# Nanobody design against an archaeal methylated-DNA–[protein]-cysteine S-methyltransferase

Target sequence: MNSLKEILGRRVFVKFLLQNNDVIAYAWHYTKERALNHMRRIMDYHLLEGKISSSRNLEEWLAKRLREVLIDGKRFRLPEIEYKNRRVYIELTKVPHGETITYGELSKRAGIRYPEMLVTLMRNPLQVLIPCHRLLTKRGTLMGFYPLGKEVKKQLLEMEMKSNKVDPIEM

Starting nanobody (both chains numbered sequentially): EVQLVESGGGVVQPGGSLRLSCVASRITFDIFVMAWYRQTPGNQRDWLATIDMYESEEYADSVKGRFTVSRDNAKNTVYLQMNSLRPEDTALYYCRDLAYEYWGQGTLVTVSS

Computed backbone of the complex, before any changes:
């Protein structure tokens, strides 16, 4: 079973936002304070309210959902929450496992101006489940990966490449 | 906490050039995505250019080819090189940290006709 550390390649702290016992957002970072600040920015941007919590059970739940997206190739279904600029997240969930699109193409598909779309991406309430790691620049490079950094994005993309290219086992 | 300070504004003749600077007074993140905007009285701030920490750049159509964004990570500074300036470029110019809601106070550019 892959832990969050194994999936992300780094140890992180995670805050979850719960509404009616459902996870409607989570925020992670390299310190507890930074994770909480990131959660507050997500909540402020999307005008979300709920109970902020952290627990091993919530982390295990998240690790399972991440494996379903990153390894099993399952397409995440966006919950019925009125996230700001929700169209950006909808279009991003349409990017298939192991594939990428450009930030510019996402902006066009979502009908959201480029700088506004970037802000919306940095406020992703369900990072990686809404597959923000499947974005490249038009030059084919990683722009970055807020808040955990470019190396985490690289690992997530490599993980998807491995699950798509499992070698046949010779007898 | 990050504070952003723009500088380099001034009065210039049409066809002239100016280089604006934006200094982040505290070093907090290597993953900044920085943007330049400008504003005329009574209007919304207009996006001009974005640069990420790996120097990937995007420009609004209105300035493409005339303006160049760049950065010096050692100095926590982002630059906007403005060439072939026109009277319609007269505005208050701002830098912004897209990851956080930080804006500078702005630097005024006046292109006299």
């Amino acid at each position: 079973m892959n832990s969050l550390k194994e999936i992300l390649g780094r140890r992180v702290f995670v805050k979850f936002l719960l509404q009616n016992n459902d996870v409607i957002a989570y925020a992670w970072h390299y310190t507890k304070e930074r994770a909480l600040n990131h959660m507050r920015r997500i909540m402020d941007y999307h005008l979300l309210e709920g109970k902020i919590s952290s627990s091993r059970n919530l982390e295990e739940w998240l690790a399972k959902r991440l494996r379903e997206v990153l390894i099993d190739g399952k397409r995440f279904r966006l919950p019925e929450i009125e996230y700001k600029n929700r169209r950006v997240y909808i279009e991003l969930t349409k990017v298939p496992h192991g594939e990428t699109i450009t930030y510019g193409e996402l902006s066009k598909r979502a009908g959201i101006r480029y700088p506004e779309m970037l802000v919306t991406l940095m406020r992703n309430p369900l990072q990686v489940l809404i597959p923000c790691h499947r974005l490249l620049t038009k030059r084919g490079t990683l722009m970055g990966f807020y808040p955990l950094g470019k190396e985490v994005k690289k690992q997530l993309l490599e993980m998807e490449m491995k699950s798509n290219k499992v070698d046949p086992i010779e007898m | 906490e990050v504070q952003l300070v723009e500088s380099g504004g001034g009065v210039v003749q049409p066809g002239g050039s100016l280089r604006l600077s934006c200094v982040a007074s505290r070093i907090t993140f290597d993953i900044f995505v920085m943007a330049w905007y400008r504003q005329t009285p009574g209007n919304q701030r207009d996006w001009l250019a974005t640069i990420d920490m790996y120097e990937s750049e995007e420009y609004a159509d209105s300035v493409k080819g005339r303006f160049t964004v760049s950065r010096d990570n050692a100095k926590n500074t982002v630059y906007l090189q403005m060439n072939s300036l026109r009277p319609e470029d007269t505005a208050l110019y701002y830098c912004r940290d897209l990851a956080y809601e930080y804006w500078g106070q702005g630097t005024l550019v006046t292109v006299s006709s």

All structures and effects on binding described here were computed, and none was measured.

## Ser56→Pro, Arg96→Ser and Glu101→Lys

Together, these mutations gave poorer predicted binding than the starting design. The original residues, in CDR2 and CDR3, only grazed the target's Thr137, Val119 and Arg123, respectively, yet the variant could not be docked reliably. Lys101 may have been repelled by Arg123, but no single mutation could be blamed. The starting design remained the incumbent.

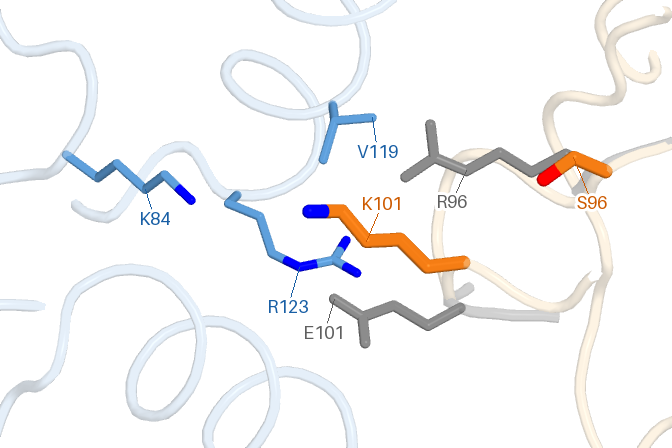
Glu101→Lys and Arg96→Ser, with old side chains in gray, new ones in orange and the target's Lys84, Val119 and Arg123 in blue. Here and below, any dashes link polar atoms that lie close in one sampled model; a bond that most other predictions lack is treated as absent in the text.

## Ala99→Trp

With the incumbent as the baseline, Ala99→Trp raised predicted affinity. In CDR3, alanine had touched the target's Tyr146 and made a backbone hydrogen bond to Arg123. Tryptophan kept both and also reached His38 and Met122, probably covering surface that a methyl group left exposed. This variant became the incumbent.

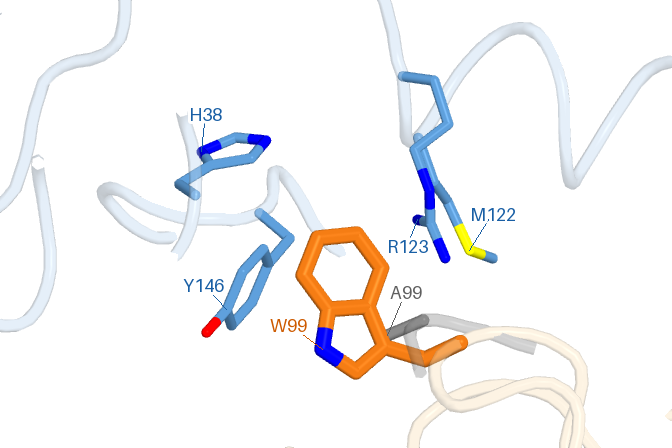
Ala99→Trp with the target's His38, Met122, Arg123 and Tyr146.

## Phe32→Met

CDR1 was modified through Phe32→Met, and predicted affinity fell. Phenylalanine had rested against the target's Tyr146, whereas methionine found no consistent partner. A flexible chain was apparently a poor substitute for a ring beside that tyrosine, and Phe32 stayed.

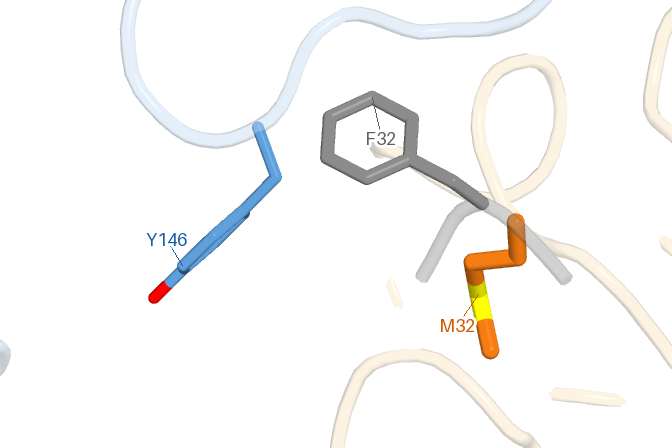
Phe32→Met with the target's Tyr146.

## Thr50→Asp, Tyr54→Pro and Leu98→Gly

Applied to the incumbent, this set strongly disfavored binding in the model. In CDR2, Thr50 had touched the target's Tyr114, and Tyr54 its Met143 and Lys150. In CDR3, Leu98 had covered the target's Pro115, Leu118 and Val119. No dependable pose emerged, plausibly because so much nonpolar surface was removed at once. The set was discarded.

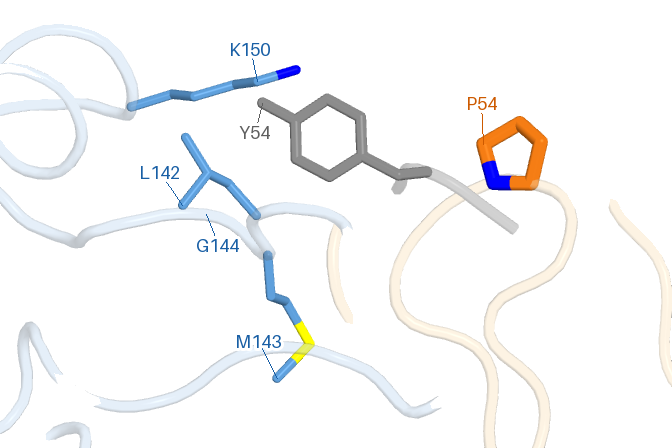
Tyr54→Pro, with the variant laid onto the earlier design's pose, beside the target's Leu142, Met143, Gly144 and Lys150.

## Glu101→Trp

The Glu101→Trp variant, modelled with the target, appeared a much weaker binder and had no well-defined placement. In the incumbent, Glu101 lay against the target's Val119 and formed a salt bridge with Arg123. A bulky, neutral ring cannot supply that charge pairing, which may explain the loss. Glutamate was retained.

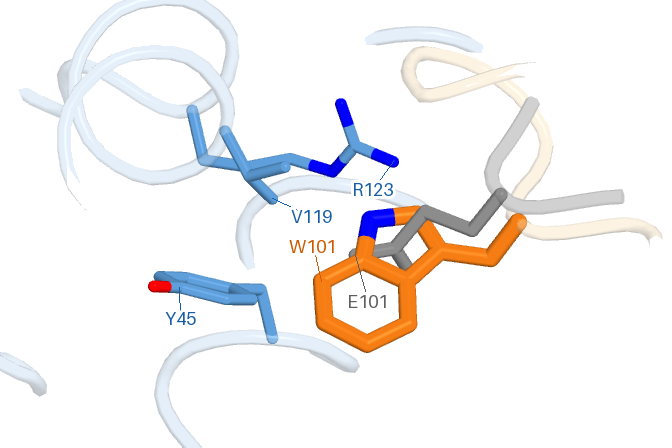
Glu101→Trp with the target's Tyr45, Val119 and Arg123.

## Leu98→Phe

Once Leu98→Phe was made, the predicted interaction was badly undermined. Leucine had fitted against the target's Pro115, Leu118 and Val119, but phenylalanine left the binding mode uncertain. Both side chains are hydrophobic, so this helical patch probably also selects for shape. The incumbent stood.

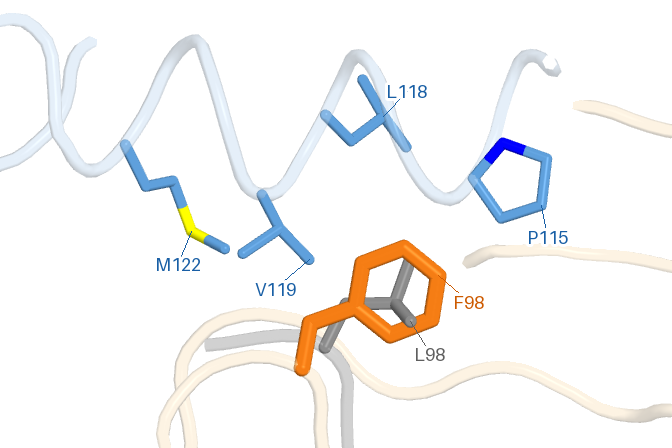
Leu98→Phe with the target's Pro115, Leu118, Val119 and Met122.

## Tyr54→Arg

The result of Tyr54→Arg was poorer predicted binding. Tyrosine had leaned on the target's Met143 and Lys150, while arginine brought a positive charge close to that lysine. Lost packing and repulsion probably outweighed a new backbone hydrogen bond between the binder's Glu57 and the target's Lys138. The mutation was dropped.

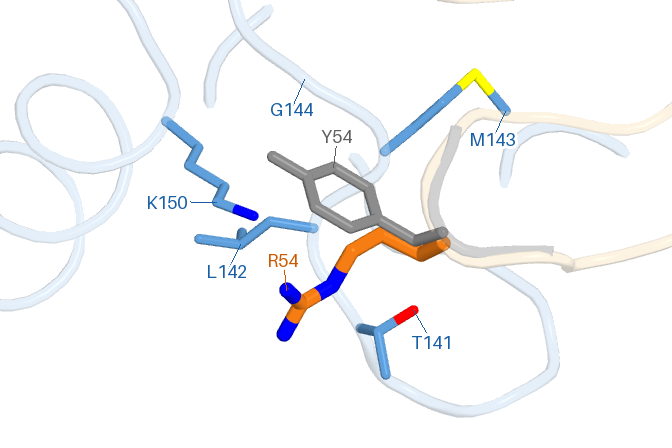
Tyr54→Arg with the target's Thr141, Leu142, Met143, Gly144 and Lys150.

## Val33→Ile, Tyr54→Asp and Ser56→Val

Relative to the incumbent, this combination raised predicted affinity. In CDR1, Val33 had touched the target's Met122, whereas Ile33 met Leu118 and Met143. Asp54 traded the tyrosine's packing for a salt bridge with the target's Lys150. Val56 kept the serine's contact with the target's Thr137 and added Lys138 and Arg139. The binder's Glu57 also gained a backbone hydrogen bond to Lys138, and its Glu58 packed against that lysine.

Charge pairing and fuller packing could both have helped, but the credit could not be divided. All three mutations entered the incumbent.

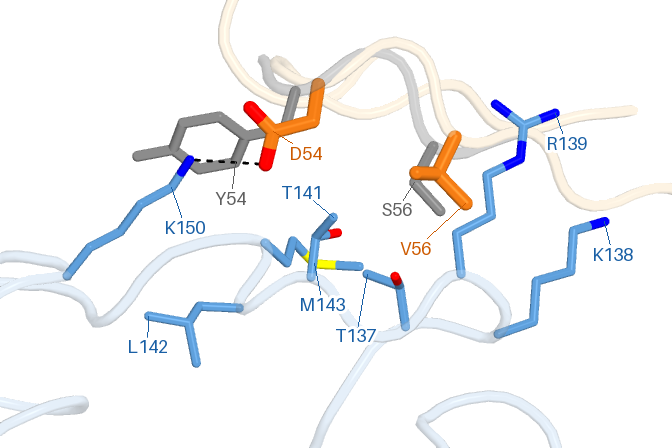
Tyr54→Asp and Ser56→Val with the target's Thr137, Lys138, Arg139, Thr141, Leu142, Met143 and Lys150.

## Met53→Ser

When CDR2 was modified through Met53→Ser, predicted affinity rose. Methionine had no persistent contact, and serine only brushed the target's Met143 and Lys150, so the contacts did not explain the gain. A smaller, polar residue may simply have suited the loop. Ser53 was carried forward.

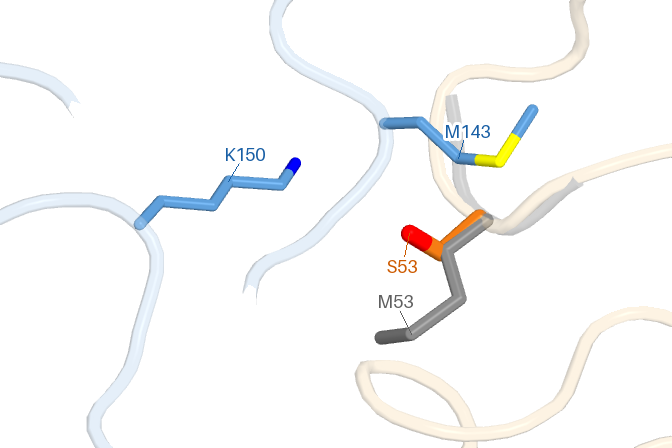
Met53→Ser with the target's Met143 and Lys150.

## Glu58→Trp

Applied to the incumbent, Glu58→Trp heavily disfavored predicted binding. This CDR2 glutamate had lain against the target's Tyr114 and Lys138, and had formed a salt bridge with that lysine in the starting design. With tryptophan, the model found no convincing complex, perhaps because of added bulk or lost charge. Glu58 stayed.

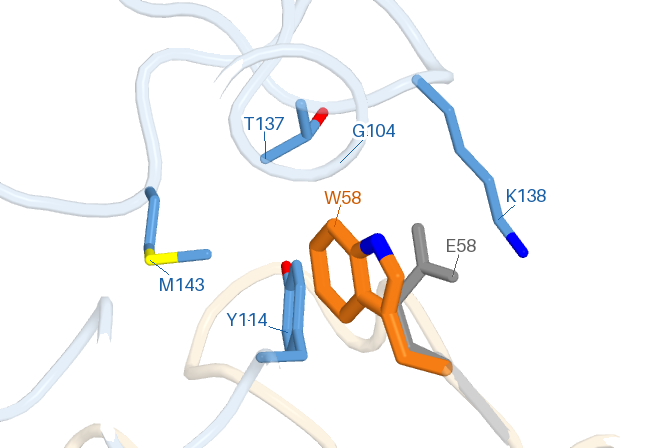
Glu58→Trp, with the variant laid onto the earlier design's pose, beside the target's Gly104, Tyr114, Thr137, Lys138 and Met143.

## Leu98→Pro

In the model, the Leu98→Pro variant seemed a far weaker binder and could not be placed with confidence. Proline lacks the reach that let leucine cover the target's Pro115, Leu118 and Val119, and its constrained backbone may also have distorted CDR3. It was not adopted.

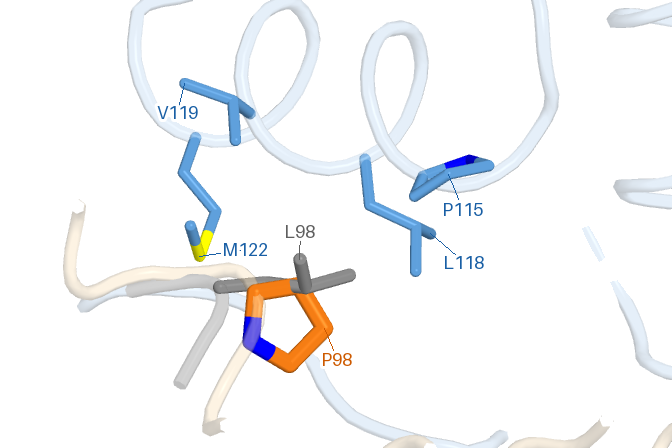
Leu98→Pro with the target's Pro115, Leu118, Val119 and Met122.

## Glu58→Tyr

With Glu58→Tyr in place, the computed interaction was severely weakened. No reliable arrangement replaced the glutamate's contacts with the target's Tyr114 and Lys138. As with tryptophan, a neutral aromatic ring seemed to suit this site less than a slender acid did. The incumbent was unchanged.

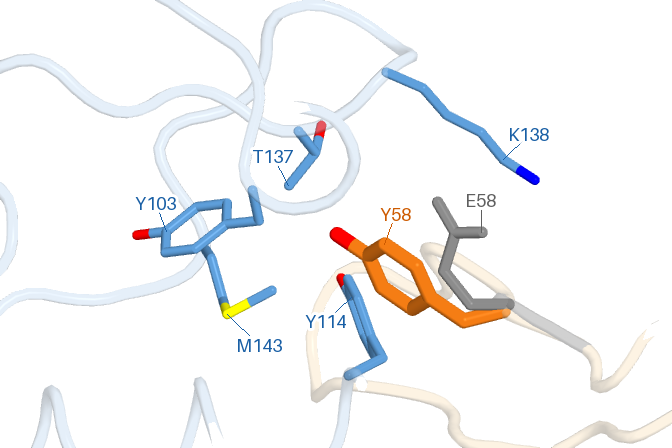
Glu58→Tyr, with the variant laid onto the earlier design's pose, beside the target's Tyr103, Tyr114, Thr137, Lys138 and Met143.

## Glu58→Asp, Tyr100→Ser and Glu101→Ile

Taken together, these mutations gave much poorer predicted binding, and the pose was unresolved. They shortened the acid beside the target's Tyr114 and Lys138, removed the CDR3 ring resting on its Arg41, and took away the charge paired with its Arg123. Any of these could have mattered, so the variant did not establish whether Asp58 alone was tolerable. None was kept.

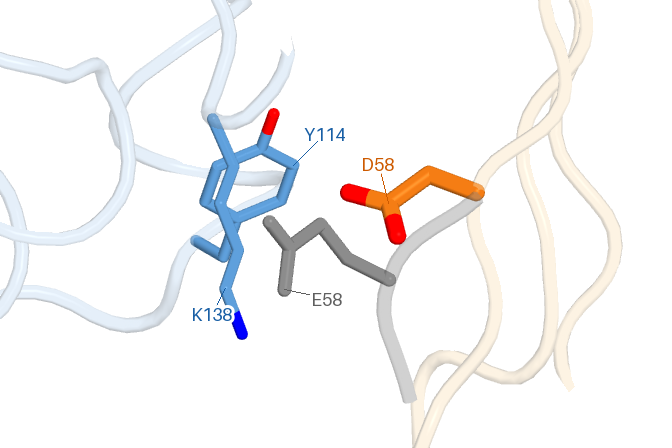
Glu58→Asp with the target's Tyr114 and Lys138.

## Glu57→Asp

Compared with the incumbent, Glu57→Asp left predicted affinity about the same. Both acids made a backbone hydrogen bond to the target's Lys138 and a salt bridge with Arg139. Aspartate also paired with Lys138, without evident benefit. This CDR2 position apparently accepted either length, and Glu57 was retained.

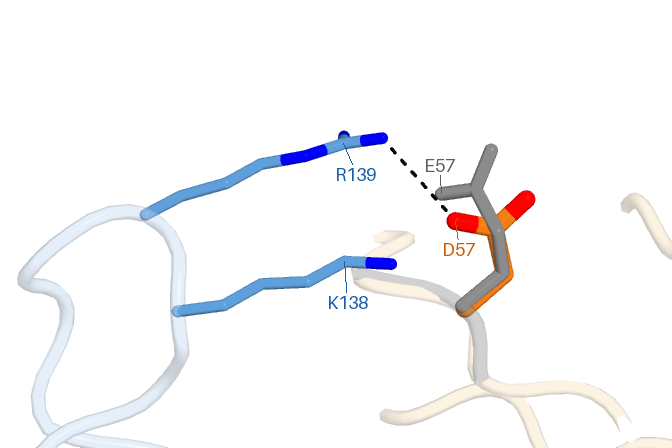
Glu57→Asp with the target's Lys138 and Arg139.

## Leu98→Trp

CDR3 was altered through Leu98→Trp, and predicted affinity fell sharply. No credible pose remained. Like phenylalanine, tryptophan was probably too broad and rigid to take leucine's place against the target's Pro115, Leu118 and Val119. The variant was set aside.

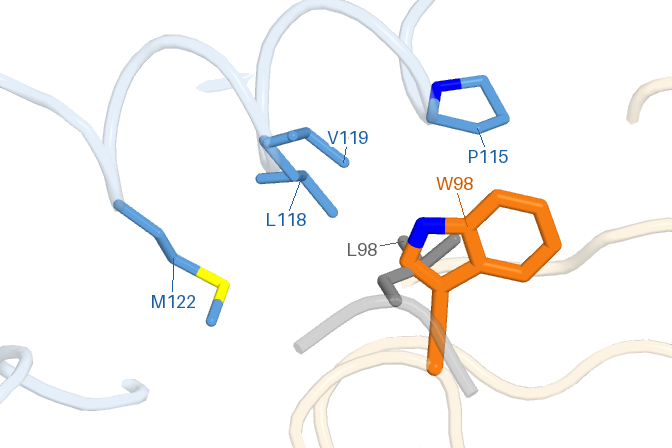
Leu98→Trp with the target's Pro115, Leu118, Val119 and Met122.

## Val56→Trp

Introduced into the incumbent, Val56→Trp strongly disfavored modelled binding. Tryptophan kept the contact with the target's Thr137 and reached Met143, but gave up valine's contacts with Lys138 and Arg139. The binder also lost Thr50's packing on Tyr114, Glu57's backbone hydrogen bond to Lys138 and Glu58's packing on that lysine. The large ring seemed to have displaced CDR2, and Val56 stayed.

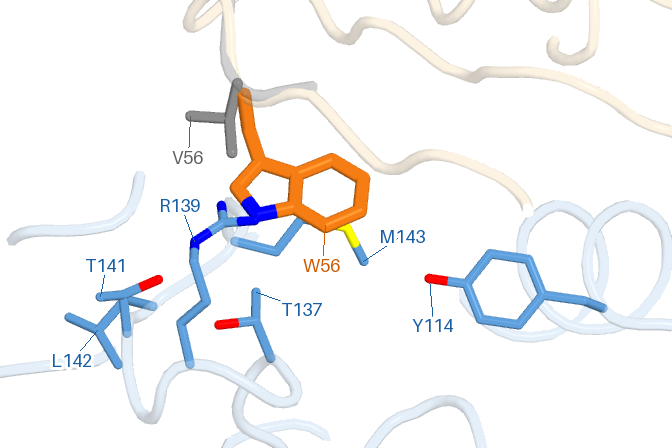
Val56→Trp, with the old binder laid onto the new pose, beside the target's Tyr114, Thr137, Arg139, Thr141, Leu142 and Met143.

## Leu98→Met

The Leu98→Met variant appeared a weaker binder in the modelled complex. Methionine still touched the target's Pro115, but met Met122 in place of Leu118 and Val119. Elsewhere, the binder's Tyr37, Thr50 and Trp99 lost contact with the target's Pro115, Tyr114 and Arg41, respectively. Flexibility may have made methionine less disruptive than the rings, though it apparently seated the binder less well than branched leucine. Leu98 was kept.

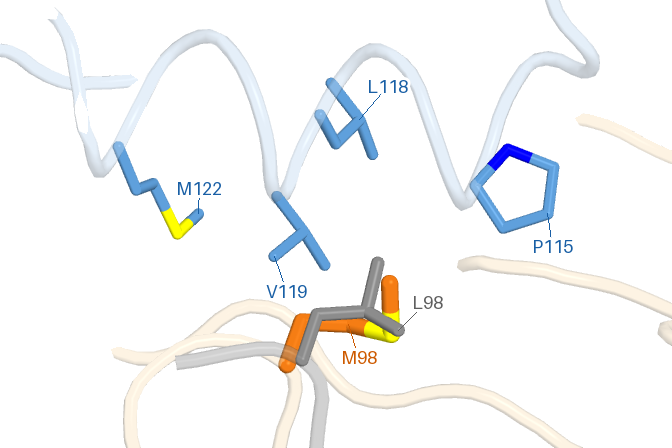
Leu98→Met with the target's Pro115, Leu118, Val119 and Met122.

## The best design

The best design carried Val33→Ile, Met53→Ser, Tyr54→Asp, Ser56→Val and Ala99→Trp. It was predicted to bind far better than the starting nanobody, with a confidently modelled interface.

Its sequence: EVQLVESGGGVVQPGGSLRLSCVASRITFDIFIMAWYRQTPGNQRDWLATIDSDEVEEYADSVKGRFTVSRDNAKNTVYLQMNSLRPEDTALYYCRDLWYEYWGQGTLVTVSS

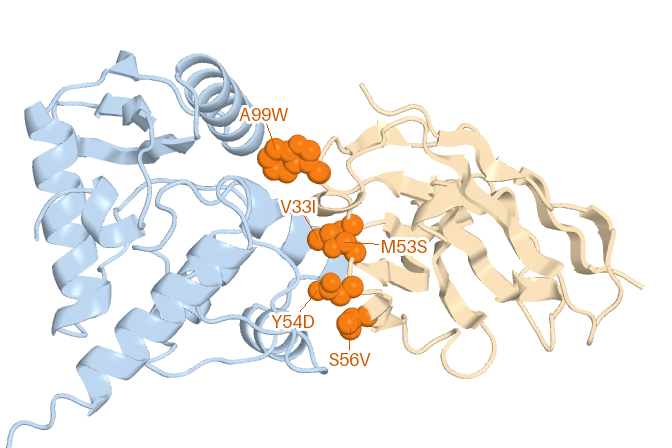
The whole final complex, with the target in pale blue, the binder in pale orange and side chains that differ from the start as orange spheres.

## What this target wants from a binder

The predictions favored closely fitted hydrophobic residues over the target's helices. Binder position 98 preferred leucine, against the target's Pro115, Leu118 and Val119, to every replacement tried. Position 99 rewarded tryptophan, which finally spanned the target's His38, Arg41, Met122, Arg123 and Tyr146 while keeping its backbone hydrogen bond. Position 32 did better with phenylalanine than methionine. The binder's Ile33, Tyr37, Trp47, Thr50, Asp52 and Tyr100 supplied further packing, though none was tested alone.

Around this core, the predictions favored acids facing the target's basic residues: Glu101 at Arg123, Glu58 beside Lys138, either acid at position 57 for Arg139, and Asp54 at Lys150. Compact side chains, Ser53 and Val56, suited CDR2, although Val56 and Asp54 were supported only as part of a combined change.

The predictions argued against a positive charge facing the target's Lys150, proline or methionine at binder position 98, and large aromatics at binder positions 56, 58, 98 and 101. Tryptophan helped only at position 99, where it added contacts while preserving the existing ones.